Substitutions in a nanobody against a DNA repair methyltransferase

A helical glutamine sits at the heart of this site on methylated-DNA--[protein]-cysteine S-methyltransferase from Burkholderiaceae. All three binding loops of the starting nanobody, CDR1, CDR2 and CDR3, meet there.

Target sequence: MKNLPFDAPAGRAAGASRTQPGMKPFDAVIDAPFGKVGIRADESSVREIVYLPGDIRSIAPESPLAMAAAAQIRAYFQTPSTRFDLPLAIGGTAFQRRVWQGISSIAPGSVWTYGQLAREIGSVPRAVGQACGSNPLPIVIPCHRVVASGGIGGFAHHPGEGFYRNVKRWLLAHEGVSIA

Starting nanobody: DVQLVESGGGLVQPGGSLRLSCAASGFSFRINNMGWFRQAPGKEREFIGAIRNGDGRTYYADSEQGRFTISRDNSKNTLYLQMNSLRPEDTAVYYCAKPDAIYVRDPTVENVDYWGQGTLVTVSS

Folding the sequences together gives this model.
């Protein structure tokens, strides 16, 4: 999965997958408290959610599914217990899908460590961490709820301070979780 | 070894109720979506409904008319199907199912990873 931009400088799309040659444009770009969120959807499923910096141009959703995804994400920004109900198109390996399903079981206001998730999956923390960073649908698949044993950890394949860790910190605080 | 073992089937009169159970082992029950299917004699296996991990949201086939309720107890690794107002056309073998990961709404026979052995429900006047 390459849907989250890991090397984006300030002022660029911050998800793993940006507008690149041959890539589908965003179907929506909506405001978020930390910047913007990009959404890619087809006729039957949501394919990708991308964290974006605040200076990316907004795009109003026009298809029914993009409108539904945008509405639910906006509702989540107002109410951390929002229950997502969206058809998702998830690729990835069988292992990645098991990790993402495990992440999806973590309730808002709760966190698991990478070790805890690894135990549930029958794997090891490094492999689980790699799969967490490759999540194509952050927020809906709440990878921000997986943390290191000693602190917040990395986010979106970025281990240090910066935009992505600030997004993670915001999402956890929004859900009532305080981690340094 | 993944195992799904259904129980609670049997003979019931029309208008009656039954509660089916499915005991799960060999995988982490609480992180998996789960579902119920049934197969009437001479028919294809059909989806009844599913229950999501995490918040426990349920989804039912369009043909279902509010008579069935799916629930789960993660502490007992058990999935349930409460069936009310049973009709003779509900006669079928009922199957517990573990769908492929990430399906949250609409598992199909083709995307089920594991099936139980089935439990027979007979509704007869």

Every structure and change in binding described here comes from computation, not from laboratory measurement.

That glutamine is the target's Gln101. CDR1 also reaches the target's Trp112 and Glu120, CDR2 its loop from Arg83 to Asp85, and CDR3 its Asp85, Ile90, Arg97 and Trp100. Substitutions are always in the binder, and each variant is built on and compared with the reference, the best design so far.

Changing asparagine 53 to tyrosine brings a large predicted loss in binding. This CDR2 asparagine hydrogen-bonds to the backbone of target Gln101 and rests against Ser105. With tyrosine, the binder cannot be placed reliably, perhaps because the ring needs more room than the helix allows.

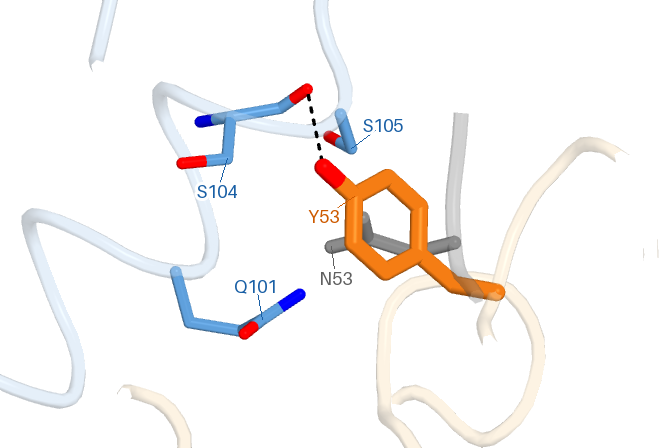
Asparagine 53 to tyrosine beside target Gln101, Ser104 and Ser105, with the old side chain gray, the new one orange and target residues blue. Each close-up shows one of several predicted models, with close polar atoms joined by dashes; the text follows the consensus of the predictions, so the two can differ.

Serine 28 to methionine sends predicted affinity sharply down. The CDR1 serine donates a hydrogen bond to target Glu120, which methionine's side chain cannot do. That may be why no dependable complex emerges.

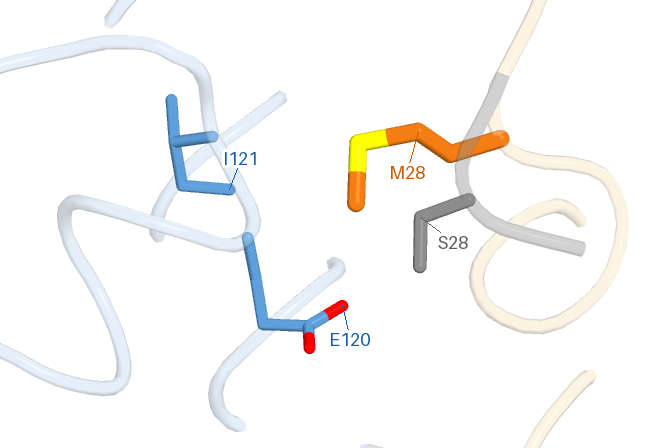
Serine 28 to methionine near target Glu120 and Ile121.

Alanine 101 to tryptophan with isoleucine 102 to proline is expected to make the binder superior to the reference. In CDR3, alanine touches only target Gln101, whereas tryptophan also lies against Ile90, Trp100 and Ile141, hydrogen-bonds to Ser104, and bonds through its backbone to Arg97. Proline keeps only Ile90 from isoleucine's broader footprint. The indole seems to take over a largely nonpolar patch, though the substitutions are not tested separately. Both carry forward.

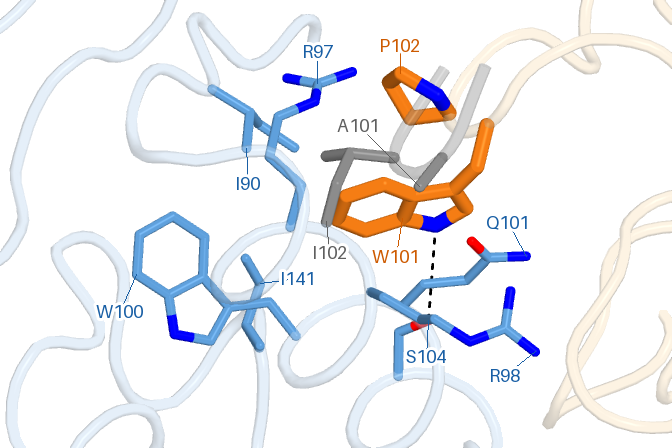
Alanine 101 to tryptophan and isoleucine 102 to proline, with target Ile90, Arg97, Trp100, Gln101, Ser104 and Ile141.

With glycine 54 to tyrosine, the binder is modelled as weaker than the reference. This CDR2 glycine only grazes target Ser104 and Ser105, and tyrosine settles against both. However, binder Arg30 and Ile31 lose some packing, and Trp101 loses its backbone bond to target Arg97. The added bulk may nudge the other loops out of position.

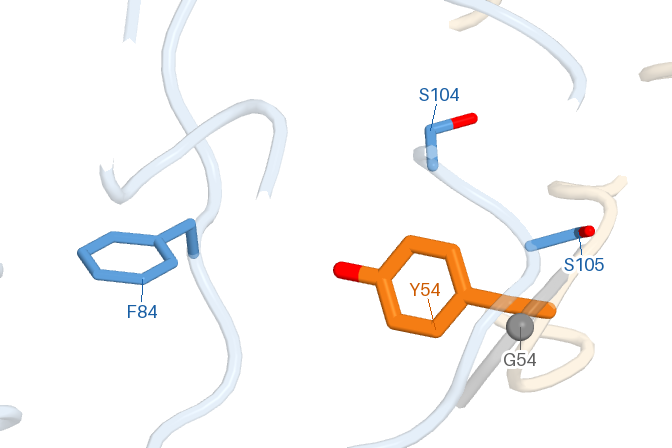
Glycine 54 to tyrosine near target Phe84, Ser104 and Ser105.

For arginine 30 to leucine with asparagine 53 to valine, the prediction reads as a large loss in affinity. In the reference, CDR1's Arg30 lies against target Trp112 and Glu120, while binder Asn53 hydrogen-bonds to target Gln101 and Ser104. Both replacements are nonpolar and the variant has no trustworthy placement, so lost polar interactions are a plausible cause.

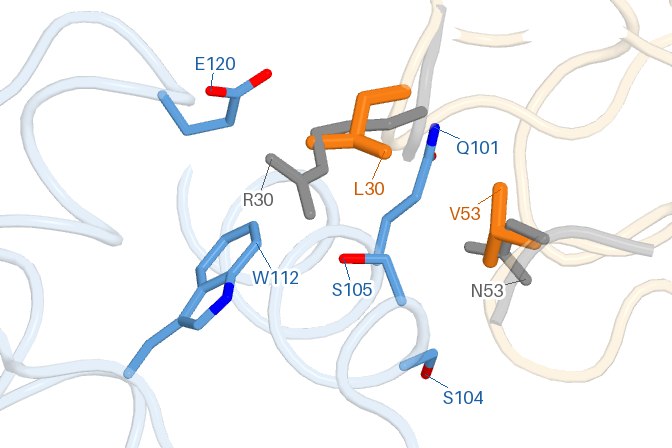
Arginine 30 to leucine and asparagine 53 to valine, with target Gln101, Ser104, Trp112 and Glu120.

The computed outcome of asparagine 32 to methionine is far poorer binding. The CDR1 amide hydrogen-bonds to target Gln101. Methionine is longer and has no amide, which may explain why the binder finds no convincing position.

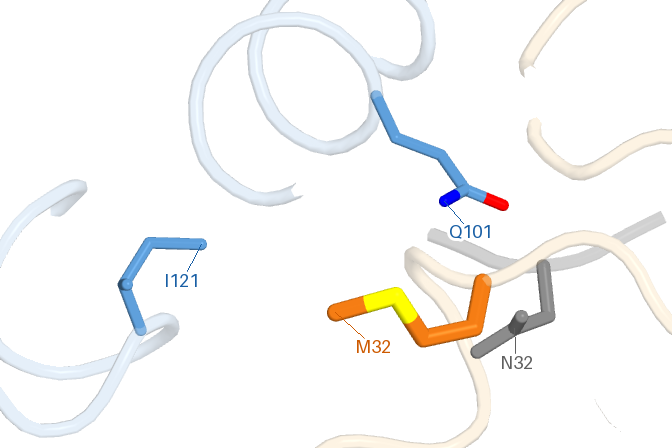
Asparagine 32 to methionine near target Gln101 and Ile121.

Serine 28 to tyrosine with isoleucine 31 to proline lowers predicted affinity steeply. Binder Ser28 bonds to target Glu120, and binder Ile31 nestles among target Gln101, Gly102, Ser105 and Glu120, with a backbone hydrogen bond to Gln101. The variant's arrangement is uncertain. Tyrosine adds bulk, while proline restricts the backbone and lacks an amide hydrogen, so either could upset CDR1.

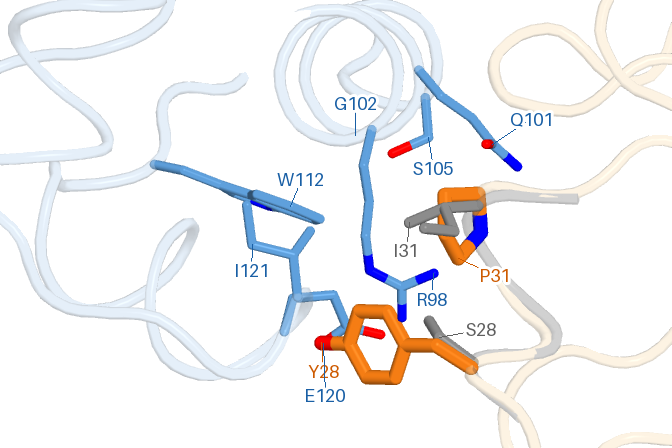
Serine 28 to tyrosine and isoleucine 31 to proline, overlaid on the earlier design's pose near target Gln101, Gly102, Ser105 and Glu120.

Isoleucine 31 to tyrosine with aspartate 55 to glutamate is expected to leave the binder far inferior to the reference. Isoleucine fits against the target helix, and the CDR2 aspartate touches target Arg83. Both replacements are larger and might crowd their partners, but no reliable complex is available to show this.

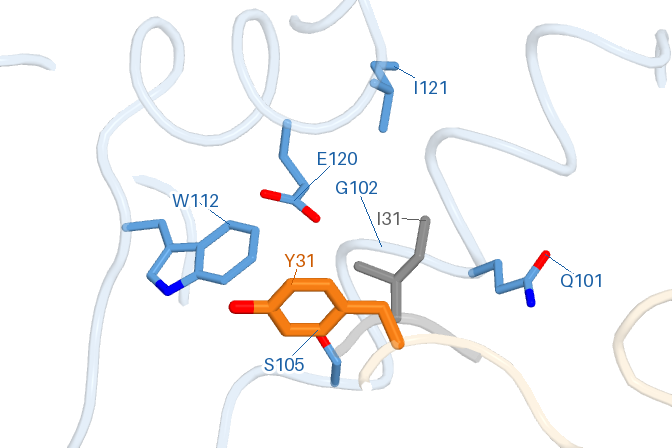
Isoleucine 31 to tyrosine among target Gln101, Gly102, Ser105, Trp112 and Glu120.

The binder with arginine 52 to proline is predicted to be weaker than the reference. This CDR2 arginine hydrogen-bonds to the backbone of target Phe84, whereas proline makes no lasting contact. Binder Arg57 and Tyr59 also lose interactions with target Asp85, suggesting that the disturbance spreads along CDR2.

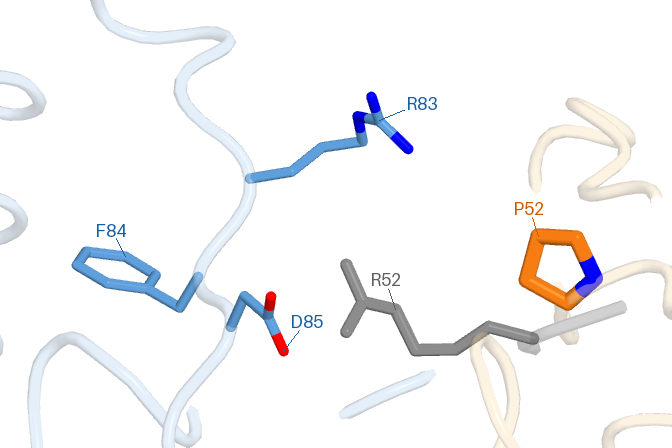
Arginine 52 to proline beside target Arg83, Phe84 and Asp85.

For arginine 52 to tyrosine, the prediction points to a loss in affinity. The bond to target Phe84 disappears again, as does the salt bridge from binder Arg57 to target Asp85, although CDR3 gains contact with target Leu88. Since such different replacements both fall short, arginine's reach and hydrogen bonding probably matter.

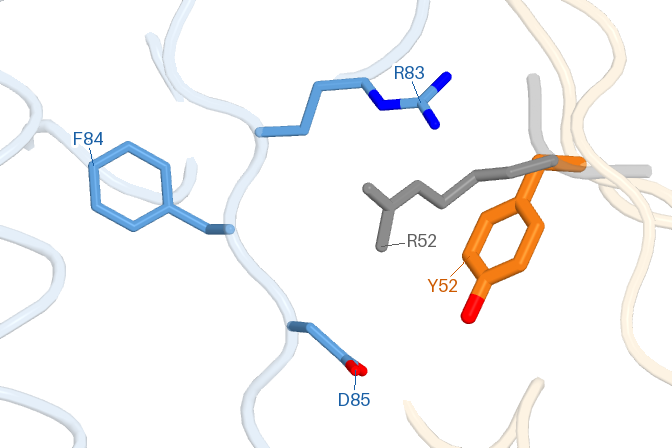
Arginine 52 to tyrosine beside target Arg83, Phe84 and Asp85.

Changing proline 107 to leucine brings a predicted improvement in binding. Neither residue at this CDR3 position touches the target consistently, so contacts do not explain the gain. Removing proline may let the loop settle more favorably. Leu107 joins the reference.

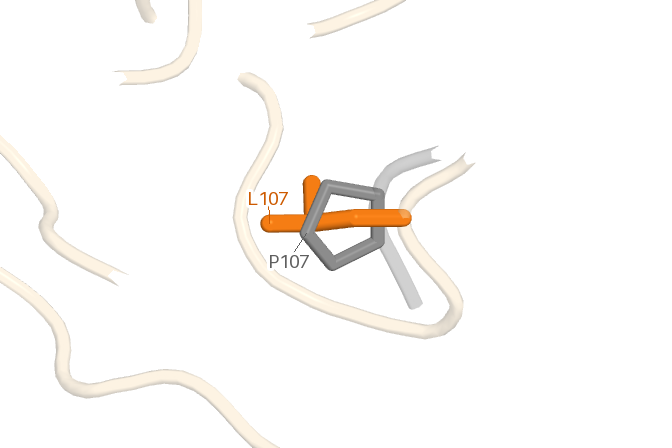
Proline 107 to leucine, with no target residue close enough to draw.

Arginine 30 to lysine with arginine 105 to alanine sends computed affinity far down. Lysine keeps the contacts with target Trp112 and Glu120 and forms a salt bridge to the latter. Alanine gives up CDR3's salt bridge to target Asp85. That looks like the likelier cause, although no variant isolates it.

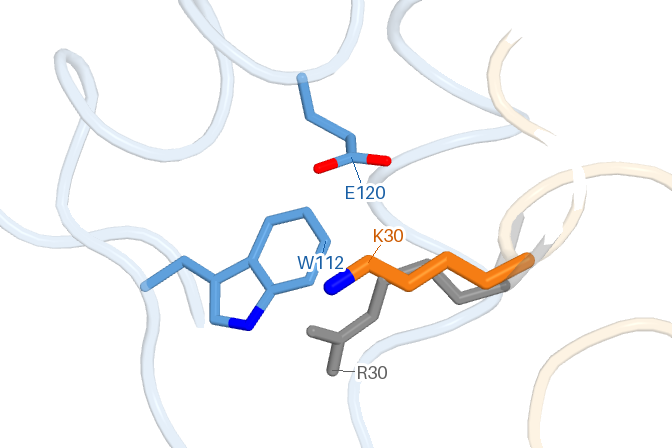
Arginine 30 to lysine beside target Trp112 and Glu120.

Arginine 30 to glutamate with arginine 52 to leucine is predicted to make binding far inferior to the reference. The first puts a negative charge where arginine meets target Glu120, and the second removes the group that bonds to target Phe84. Either could account for the lack of a credible bound arrangement.

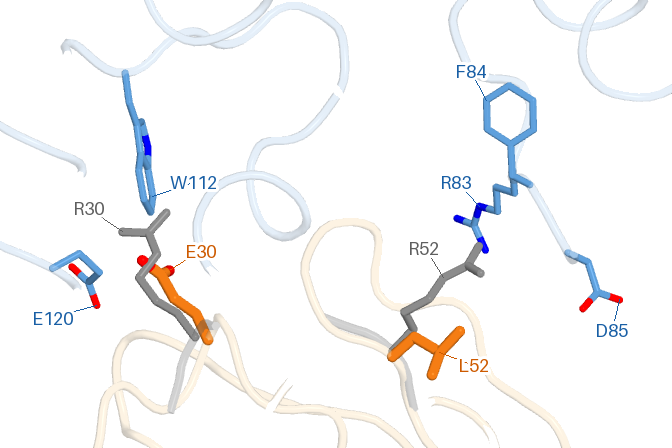
Arginine 30 to glutamate and arginine 52 to leucine, overlaid on the earlier design's pose near target Phe84, Trp112 and Glu120.

With arginine 57 to histidine and proline 99 to valine, the binder is modelled as stronger than the reference. In CDR2, histidine gives up arginine's salt bridge to target Asp85 but still touches and hydrogen-bonds to target Arg83, which gains a salt bridge with binder Asp55. Less positive charge beside Arg83 may help. CDR3 position 99 has no stable target contact before or after, but could contribute through loop shape. Both substitutions carry forward.

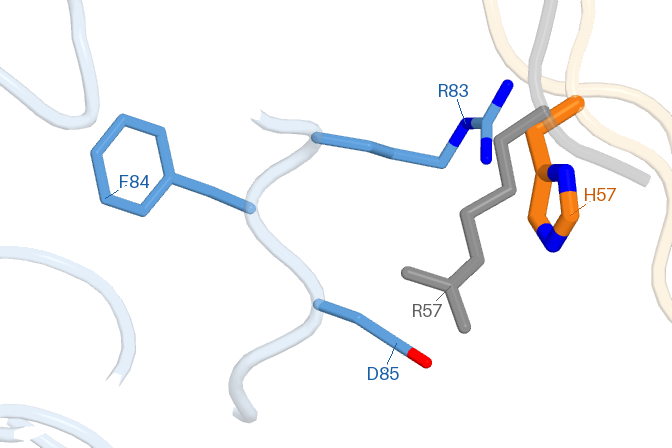
Arginine 57 to histidine beside target Arg83, Phe84 and Asp85.

For proline 102 to isoleucine with leucine 107 to proline, the prediction reads as a large loss in affinity. Both restore starting residues. Pro102 rests on target Ile90, while isoleucine now only skims Ile90 and Arg97, and binder Asn53 loses its bond to target Ser104. Position 107 still makes no steady contact, but its earlier result suggests that it accounts for some of the loss.

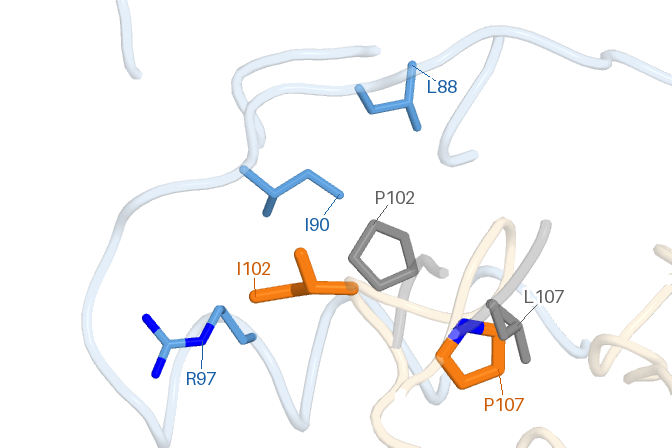
Proline 102 to isoleucine and leucine 107 to proline, with target Leu88, Ile90 and Arg97.

The computed outcome of histidine 57 to glutamate with tryptophan 101 to asparagine is far poorer binding. Histidine bonds to target Arg83, and tryptophan spans the patch around target Ile90, Trp100 and Ile141. The variant cannot be positioned with confidence. Asparagine seems too small and polar for that patch, though glutamate may share the responsibility.

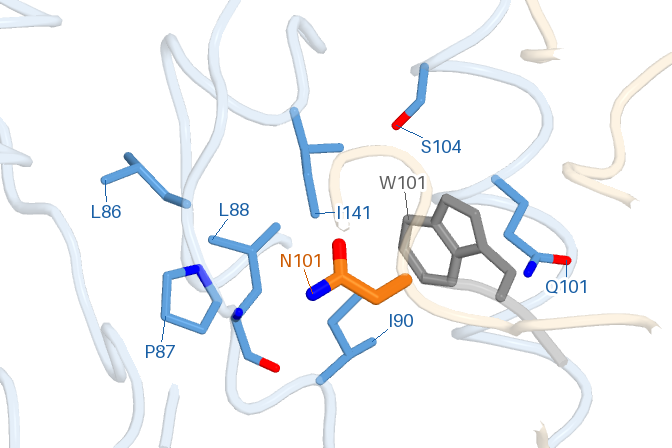
Tryptophan 101 to asparagine near target Leu88, Ile90, Gln101, Ser104 and Ile141.

The best design overall combines arginine 57 to histidine, proline 99 to valine, alanine 101 to tryptophan, isoleucine 102 to proline and proline 107 to leucine. It is predicted to bind far better than the start, with a confidently modelled interface.

Final nanobody: DVQLVESGGGLVQPGGSLRLSCAASGFSFRINNMGWFRQAPGKEREFIGAIRNGDGHTYYADSEQGRFTISRDNSKNTLYLQMNSLRPEDTAVYYCAKVDWPYVRDLTVENVDYWGQGTLVTVSS

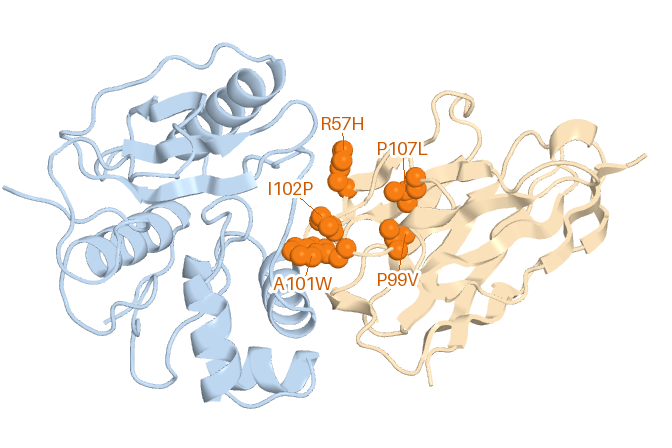
The final complex, with the target pale blue, the binder pale orange and side chains that differ from the start as orange spheres.

The predictions favor a binder that surrounds target Gln101 with compact, well-matched side chains: hydrogen-bonding amides at Asn32 and Asn53, and a branched nonpolar Ile31. Beside target Glu120, they favor the binder's small hydroxyl at Ser28 and positive charge at Arg30. Along the target loop, binder Asp55 and His57 suit Arg83, binder Arg52 reaches the Phe84 backbone, and binder Tyr59 and Arg105 hold Asp85.

In CDR3, they favor a large aromatic Trp101 over the nonpolar patch, accompanied by Val99, Pro102 and Leu107, although only Leu107 shows its benefit alone. They disfavor methionine at binder positions 28 and 32, tyrosine at 53 and 54, and replacing Arg52. Paired substitutions also argue, less directly, against disturbing Arg30 or Ile31, shrinking Trp101 or removing the charge of Arg105.